Target, a group I intron endonuclease from Bacillota (possibly one domain of it): MDRHKELKTLYKQMSFPIGIFQIKNQVNGKTFIGSSKNLNSVFNRHRFQLKMNSHKNKNLQEEWNQYGPEAYSFDILETLKTDDIATENLPDVLASLEEKWLNSLKPYNEHGYNPPPKAKEDSRVS

Starting antibody Fv: VH: EVQLLESGGGLVQPGGSLRLSCAASGFTLRYYDLSWVRQAPGKGLEWVSAIEGRNGTTYYADSVKGRFTISRDNSKNTLYLQMNSLRDEDTAVYYCAKAYFSDGYWEFDDWGQGTLVTVSS VL: DIQMTQSPSSLSASVGDRVTITCQASQDIYEDLNWYQQRPGKAPKLLIFEASLRYTGVPSRFSGSGSGTDFTFTISSLQPEDIATYYCQQDLKESTTFGQGTKLEIK

A model of the two together, with the target as the first chain:
């Protein structure tokens, strides 16, 4: 009747799909992989950052400016089913799902815009 | 239960150095973006620095670039702020804060209670 | 940097009153705007994110709205425990910034 019930109600009230998305340069095939707690808004938030020259990923921002918005596609890669996940674990589960997609697509360097994992932090992943 | 505990504040002369620590418990520090936010006495909140959880990329407010360094030790679940060339305007309570999700947005949902840094002759 | 200007800087209201605080951004920030509550002597608490979404456990009397440059934070029926300073924060740029704060007192 306490914190757990409030958390479950809040996540139901959010009513947003949670999951993994990509922003892909259709000209050179480079992709950016991200996660979102609100897939309904994520593309508009990223488009707005890129339009305002304010995106935290500077390589993506530079190529967005070079190739133009029409060169890019925005796709949902996977939606997280929350019915089976305790609400307090949801942020951690999303982080793990993103890691899975990063390991699968390896969108680094010539393949994409994501910063490569630092070797020290990579060596800690088992 | 998420907890953040800052330490290392104190009195220091202008030009001096100080290192702040933020011990984290109840979550894995490397998954989340973490930030230092300060508040001068009687004033509002001012963002200072952030470190991205997964990739370790660091960010700094213009007012502290070149003087402050954010870092972390994932084995100790601890965030740090190395402050050099301190100035009078750096006097503030320094808070450690955690982003809600690991999705690159800085909605700071957990904060420590702060540690006071006083820069005075 | 994006400047965030709050109005009013301070206000007094009675228990049960509807309280409205505004925040204006110096440029279009879409819906990338968060609201925080800071009680005297305490750390801030997140109340609202993405302009209008309530954080977990936040009472329904707190709400937010707006997009672009003009944002509104509302307490529908002020309670004694709502005495605090309230801050908005833009989350558009890596150099996130806070408004100067609005101090709320009970008459």
């Amino acid at each position: 009747m306490d914190r757990h019930k409030e958390l479950k109600t809040l996540y139901k009230q959010m009513s947003f799909p949670i999951g993994i998305f990509q922003i892909k340069n259709q000209v050179n095939g480079k992709t950016f992989i991200g996660s979102s707690k609100n897939l309904n808004s994520v593309f508009n938030r990223h488009r707005f950052q890129l339009k305002m020259n304010s995106h935290k990923n500077k390589n993506l921002q530079e190529e967005w400016n070079q190739y133009g918005p029409e060169a890019y596609s925005f796709d949902i890669l996977e939606t997280l089913k929350t019915d089976d996940i305790a609400t307090e674990n949801l942020p951690d589960v999303l982080a793990s799902l993103e890691e899975k997609w990063l390991n699968s697509l390896k969108p680094y360097n010539e393949h994409g815009y994501n910063p490569p994992p630092k070797a020290k932090e990579d060596s800690r992943v088992s | 239960e998420v907890q953040l505990l800052e330490s290392g504040g104190g009195l220091v002369q202008p030009g001096g150095s100080l290192r702040l620590s933020c011990a984290a418990s109840g979550f894995t520090l490397r998954y989340y973006d973490l930030s230092w936010v300060r508040q001068a006495p009687g004033k509002g909140l001012e963002w200072v620095s952030a470190i991205e959880g997964r990739n370790g990329t660091t960010y700094y407010a213009d007012s502290v670039k070149g003087r402050f360094t954010i870092s972390r030790d994932n084995s100790k679940n601890t965030l740090y702020l190395q402050m050099n060339s301190l100035r009078d305007e750096d006097t503030a309570v320094y808070y450690c804060a955690k982003a809600y999700f690991s999705d690159g947005y800085w909605e700071f949902d957990d904060w420590g209670q702060g540690t006071l840094v006083t820069v005075s002759s | 940097d994006i400047q965030m200007t709050q109005s009013p800087s301070s206000l007094s209201a009675s228990v049960g009153d509807r309280v409205t605080i505004t925040c204006q951004a110096s440029q279009d920030i879409y819906e990338d705007l968060n609201w925080y509550q800071q009680r005297p002597g305490k750390a801030p608490k997140l109340l609202i994110f993405e302009a209008s979404l309530r954080y977990t456990g936040v009472p329904s009397r707190f709400s937010g709205s707006g997009s672009g440059t003009d944002f509104t934070f509302t307490i529908s029926s002020l309670q004694p425990e709502d005495i605090a300073t309230y801050y908005c924060q833009q989350d558009l740029k890596e150099s996130t910034t806070f408004g100067q704060g609005t101090k709320l007192e009970i008459k």

The site was largely helical. It included a basic region around Lys37, Arg45, Lys56 and Lys58, the aromatic Phe48, and a helix carrying Pro91, Ala95 and the acidic Asp92, Glu98 and Glu99.

Binder residues are prefixed H: (heavy) or L: (light) and numbered sequentially along each chain; target residues have no prefix. All structures and binding outcomes here were computed, and none was measured. Each variant was compared with the baseline, the best design up to that point.

## Variant 1: H:Gly53

With H:Gly53→Pro, predicted affinity was preserved. Neither residue made steady target contact from this CDR-H2 position, so the loop apparently tolerated proline's stiffer backbone. A salt bridge appeared elsewhere, between L:Asp91 and Arg45, without evident benefit. The baseline was unchanged.

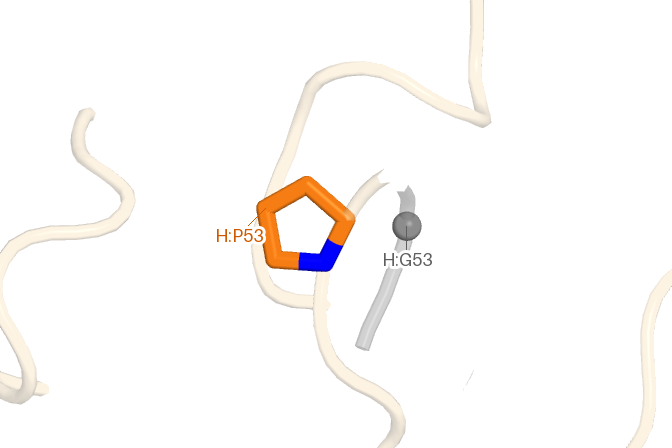
H:Gly53→Pro, with the old side chain gray and the new one orange; target residues, blue in the close-ups, are too distant to appear here. Only one of the repeated predictions is pictured each time, with dashes for its possible hydrogen bonds; the description keeps to bonds found in a majority of the models.

## Variant 2: H:Tyr59

The binder with H:Tyr59→Asp was predicted to be comparable to the baseline. The CDR-H2 tyrosine had only grazed Lys56, and aspartate found no steady partner, suggesting a peripheral position. Elsewhere, H:Tyr32 gained packing on Asp92 and H:Arg54 on Glu98, while H:Trp106 left Lys56. The substitution was not kept.

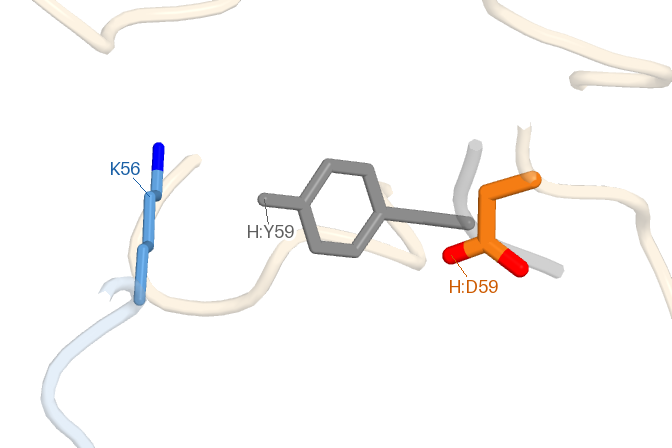
H:Tyr59→Asp, shown with Lys56.

## Variant 3: H:Arg54 and L:Asp32

Introduced together, H:Arg54→Gly and L:Asp32→Tyr greatly loosened predicted binding. In CDR-H2, the arginine had formed a salt bridge with Glu99 and a hydrogen bond to the Ala95 backbone. In CDR-L1, the aspartate had paired with Arg45. The variant could not be placed reliably on the target. Losing complementary charges was a plausible cause, but neither substitution could be blamed individually, and both were dropped.

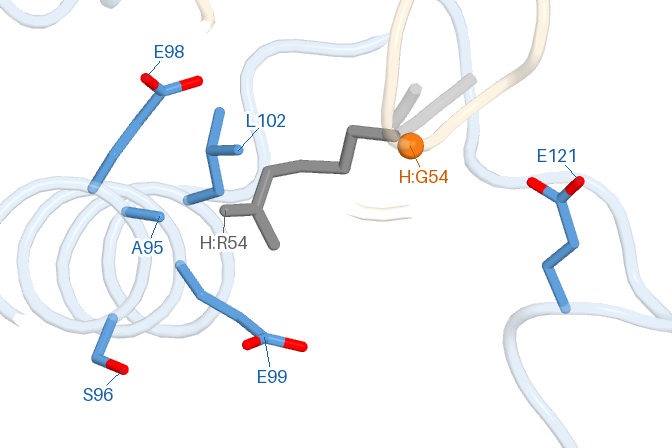
H:Arg54→Gly laid onto the baseline's pose, near Ala95, Glu98 and Glu99.

## Variant 4: H:Asn55

Where H:Asn55→Ser was made, predicted affinity climbed. Both residues packed against Pro115 from CDR-H2, so the local contact did not explain the gain. However, H:Ser102 in CDR-H3 acquired a hydrogen bond to Glu98, and the smaller side chain may have let the loops settle more favorably. This variant became the baseline.

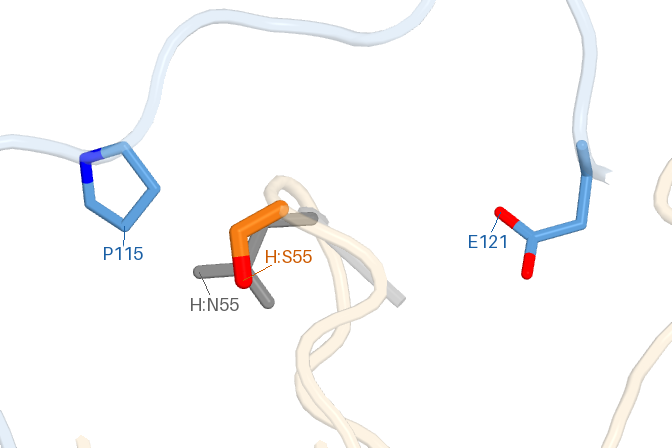
H:Asn55→Ser, shown with Pro115 and Glu121.

## Variant 5: L:Tyr30

L:Tyr30→Phe gave a far weaker predicted binder than the baseline. The CDR-L1 tyrosine had lain against Asn44, Arg45 and Phe48, whereas the variant had no dependable pose. Only a hydroxyl was removed, which may have suited the polar surroundings, although the packing contacts alone did not explain so large an effect. Tyrosine stayed.

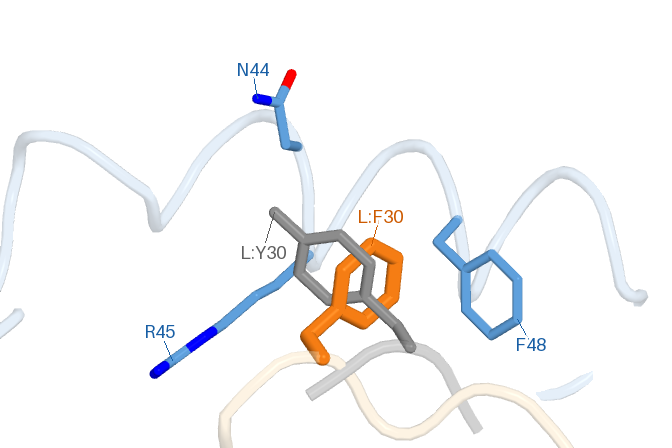
L:Tyr30→Phe, shown with Asn44, Arg45 and Phe48.

## Variant 6: L:Leu92

Engineered into the baseline, L:Leu92→Arg sharply loosened modelled binding. Leucine in CDR-L3 had packed against Phe48 and Gln49; arginine merely brushed these and Arg45. A positive charge near Arg45 was probably a poor replacement for nonpolar packing. In CDR-H3, H:Tyr100 also lost contact with Lys37, H:Trp106 with Lys56, and H:Glu107 with Arg45. The substitution was discarded.

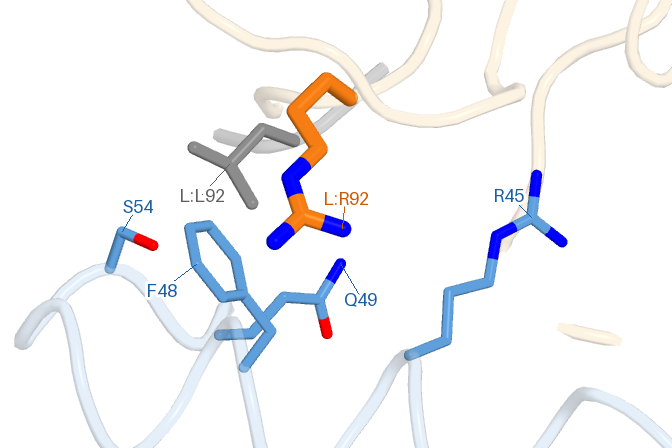
L:Leu92→Arg, shown with Arg45, Phe48, Gln49 and Ser54.

## Variant 7: L:Gln27

With L:Gln27→Val, predicted affinity fell steeply. The CDR-L1 glutamine had made only marginal contact with Met52, yet the variant could not be positioned with confidence. The contacts did not explain this, though a β-branched residue might have disturbed the loop. Glutamine was retained.

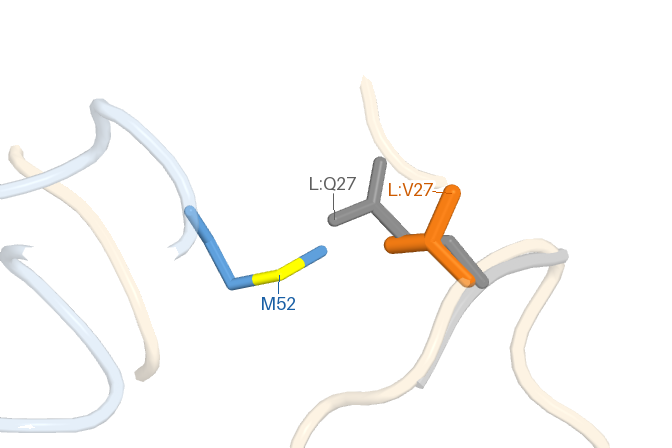
L:Gln27→Val laid onto the baseline's pose, near Met52.

## Variant 8: L:Glu94

The binder with L:Glu94→Gln was predicted to be much weaker than the baseline. The CDR-L3 glutamate had rested against Lys56 and formed a salt bridge with Lys58; with glutamine, no reliable pose emerged. Because glutamine is similar in size but neutral, the negative charge was probably what mattered. Glutamate stayed.

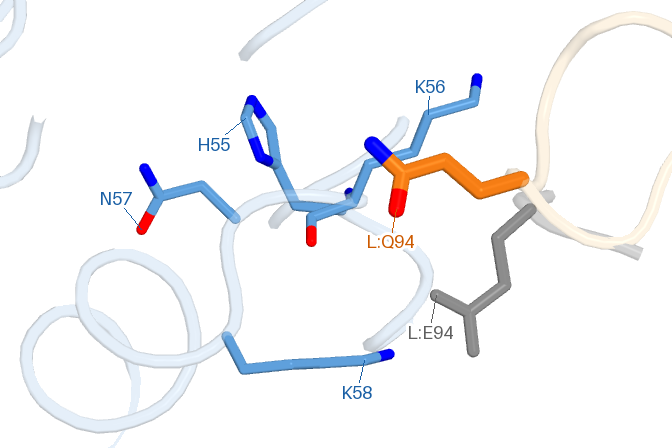
L:Glu94→Gln laid onto the baseline's pose, near Lys56 and Lys58.

## Variant 9: L:Leu92

Built into the baseline, L:Leu92→Phe tightened predicted binding. Phenylalanine kept leucine's packing on Phe48 and Gln49 and also reached Ser54, suggesting that a broad, uncharged ring covered this patch better. The same CDR-H3 contacts disappeared as with arginine, so their loss alone was unlikely to explain that earlier result. This variant became the baseline.

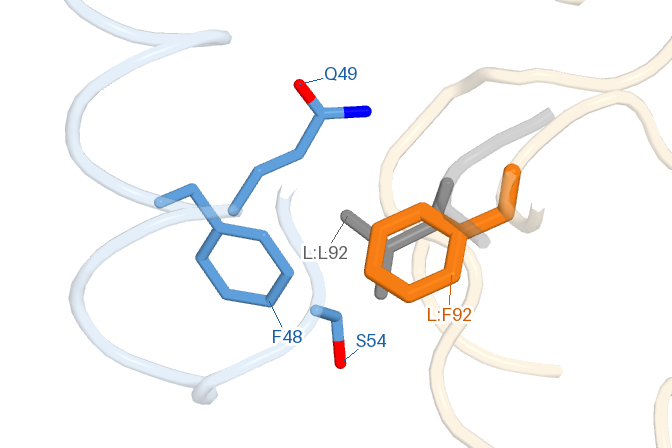
L:Leu92→Phe, shown with Phe48, Gln49 and Ser54.

## Variant 10: H:Gly104 and L:Asp28

Where H:Gly104→Tyr and L:Asp28→Lys were combined, predicted affinity dropped sharply. In CDR-H3, tyrosine kept glycine's backbone hydrogen bond to Lys56 and added packing on the target's Phe32. In CDR-L1, lysine largely lost aspartate's contact with Phe48. Either strain from replacing glycine or added positive charge facing a basic surface could have been responsible. Neither substitution was kept.

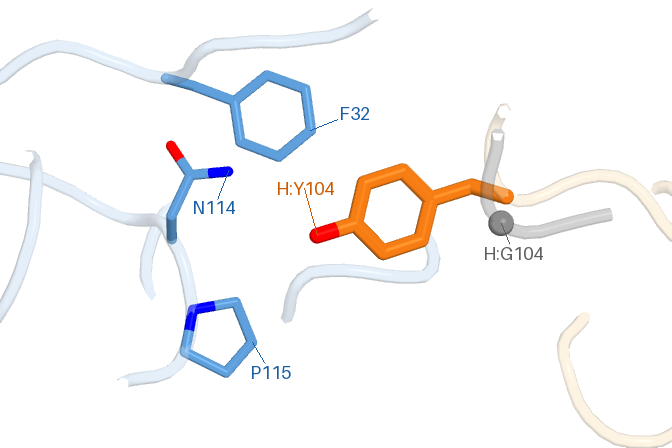
H:Gly104→Tyr, shown with the target's Phe32, Asn114 and Pro115.

## Variant 11: H:Tyr31 and H:Glu107

H:Tyr31→Phe together with H:Glu107→Tyr gave a far weaker predicted binder. The CDR-H1 tyrosine had packed on Ala95 and Glu99 and hydrogen-bonded to the latter; phenylalanine lay against Asp92 and Ala95 without that bond. In CDR-H3, the salt bridge from H:Glu107 to Lys37 gave way to simple packing.

Elsewhere, H:Tyr32 lost its hydrogen bond to the Pro91 backbone, H:Ser102 its bond to Glu98, and H:Phe101 its packing on Leu90. Both substitutions removed polar interactions, so their shares of the loss were unknown. The baseline stood.

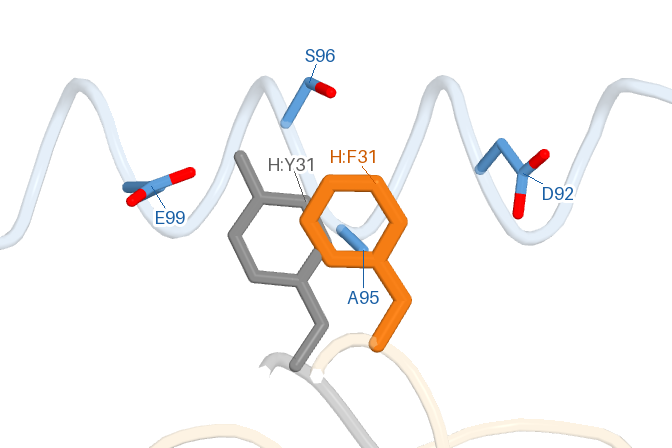
H:Tyr31→Phe, shown with Asp92, Ala95, Ser96 and Glu99.

## Variant 12: H:Asp103

Introduced into CDR-H3, H:Asp103→Gln greatly loosened predicted binding. Aspartate's salt bridge with Lys37 was replaced by hydrogen bonds to Glu98 and the Ile33 backbone. Other contacts shifted: H:Tyr105 gained a hydrogen bond to His46, for example, while H:Phe101 left Leu90. The new neutral contacts apparently could not compensate for the charge pair, and aspartate was retained.

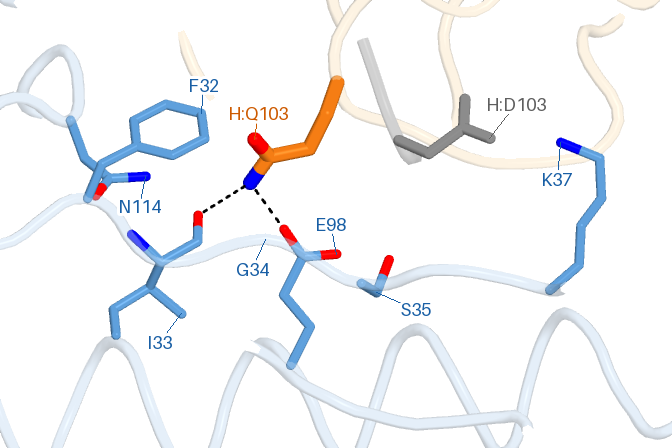
H:Asp103→Gln, shown with Ile33, Lys37 and Glu98.

## Variant 13: H:Tyr32

With H:Tyr32→His, predicted affinity fell a long way. The CDR-H1 tyrosine had packed on Pro91 and hydrogen-bonded to Asp92 and to the backbone of both residues. Histidine hardly reached either, and H:Arg54 lost its bonds to Ala95 and Glu98, though H:Tyr105 gained contact with Gln49. The smaller, more polar ring probably covered this helix poorly. It was not kept.

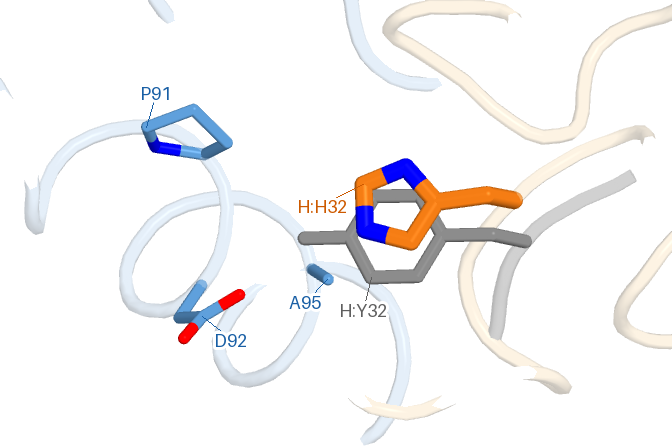
H:Tyr32→His, shown with Pro91, Asp92 and Ala95.

## Variant 14: H:Tyr32 and L:Leu53

The binder with H:Tyr32→Phe and L:Leu53→Ser was predicted to be stronger than the baseline. Phenylalanine gave up tyrosine's hydrogen bonds but packed across Pro91, Asp92 and Ala95, while H:Thr28 formed hydrogen bonds to Asp92. H:Tyr100 regained Lys37, although H:Arg30, H:Tyr31 and H:Arg54 lost interactions with Glu99. In CDR-L2, neither leucine nor serine touched the target steadily.

Read alongside histidine, this suggested that ring packing mattered more than hydrogen bonding at H:32. Neither substitution was tested alone, however, so the gain belonged to the pair, and both entered the baseline.

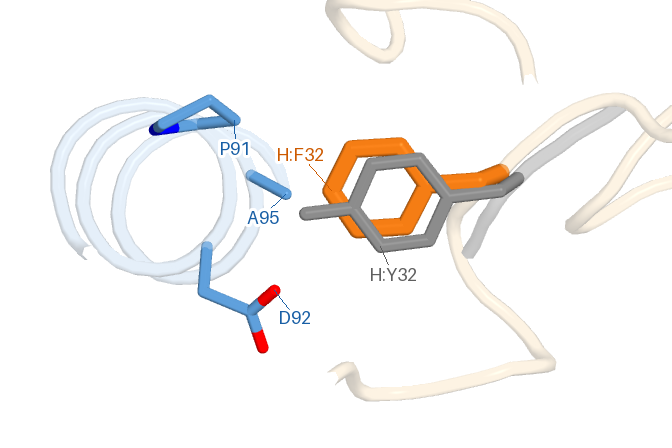
H:Tyr32→Phe, shown with Pro91, Asp92 and Ala95.

## Variant 15: H:Gly56

Engineered into the baseline, H:Gly56→Glu preserved predicted binding. The CDR-H2 glycine had scarcely touched Lys118; glutamate packed against it but formed no salt bridge. Contact with a flexible lysine at the edge of the site apparently added little, and the baseline was unchanged.

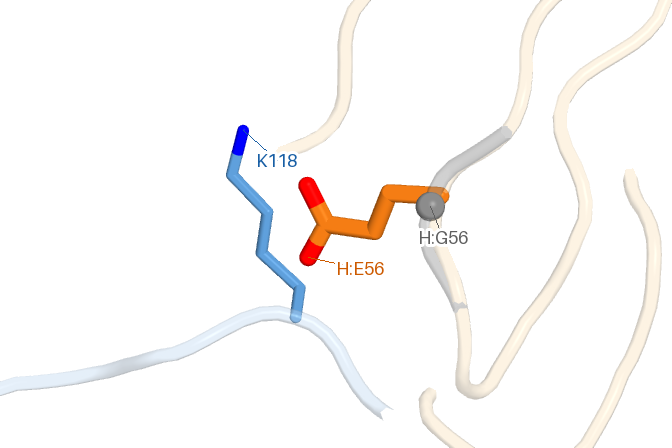
H:Gly56→Glu, shown with Lys118.

## The final design

The best design was variant 14, carrying H:Tyr32→Phe, H:Asn55→Ser, L:Leu53→Ser and L:Leu92→Phe. It was predicted to bind far better than the starting antibody, with a confidently modelled interface.

Final sequence: VH: EVQLLESGGGLVQPGGSLRLSCAASGFTLRYFDLSWVRQAPGKGLEWVSAIEGRSGTTYYADSVKGRFTISRDNSKNTLYLQMNSLRDEDTAVYYCAKAYFSDGYWEFDDWGQGTLVTVSS VL: DIQMTQSPSSLSASVGDRVTITCQASQDIYEDLNWYQQRPGKAPKLLIFEASSRYTGVPSRFSGSGSGTDFTFTISSLQPEDIATYYCQQDFKESTTFGQGTKLEIK

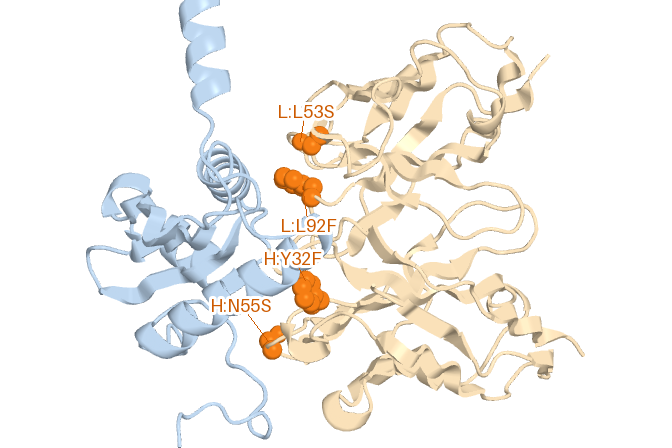
The final complex, with the target pale blue, the binder pale orange and the side chains that differ from the start as orange spheres.

## What the target wanted from a binder

The predictions favored acidic side chains facing the basic region. The clearest evidence came from H:Asp103 at Lys37 and L:Glu94 at Lys58, where neutral amides were poor replacements. H:Glu107 and L:Asp32 also met this region, and H:Arg54 met the acidic Glu98 and Glu99, but these were changed only in paired substitutions.

They also favored aromatic cover on the helices: L:Phe92 and L:Tyr30 around Phe48, and H:Phe32, supported only as part of a pair, over Pro91 and Ala95. H:Tyr31 and H:Phe101 added packing nearby. The small H:Ser55 was preferred beside Pro115, while the changes at H:53, H:56 and H:59 made little difference.

The choices to avoid, by these predictions, were neutralizing the acidic anchors, arginine at L:92, histidine at H:32, valine at L:27 and removal of the L:Tyr30 hydroxyl.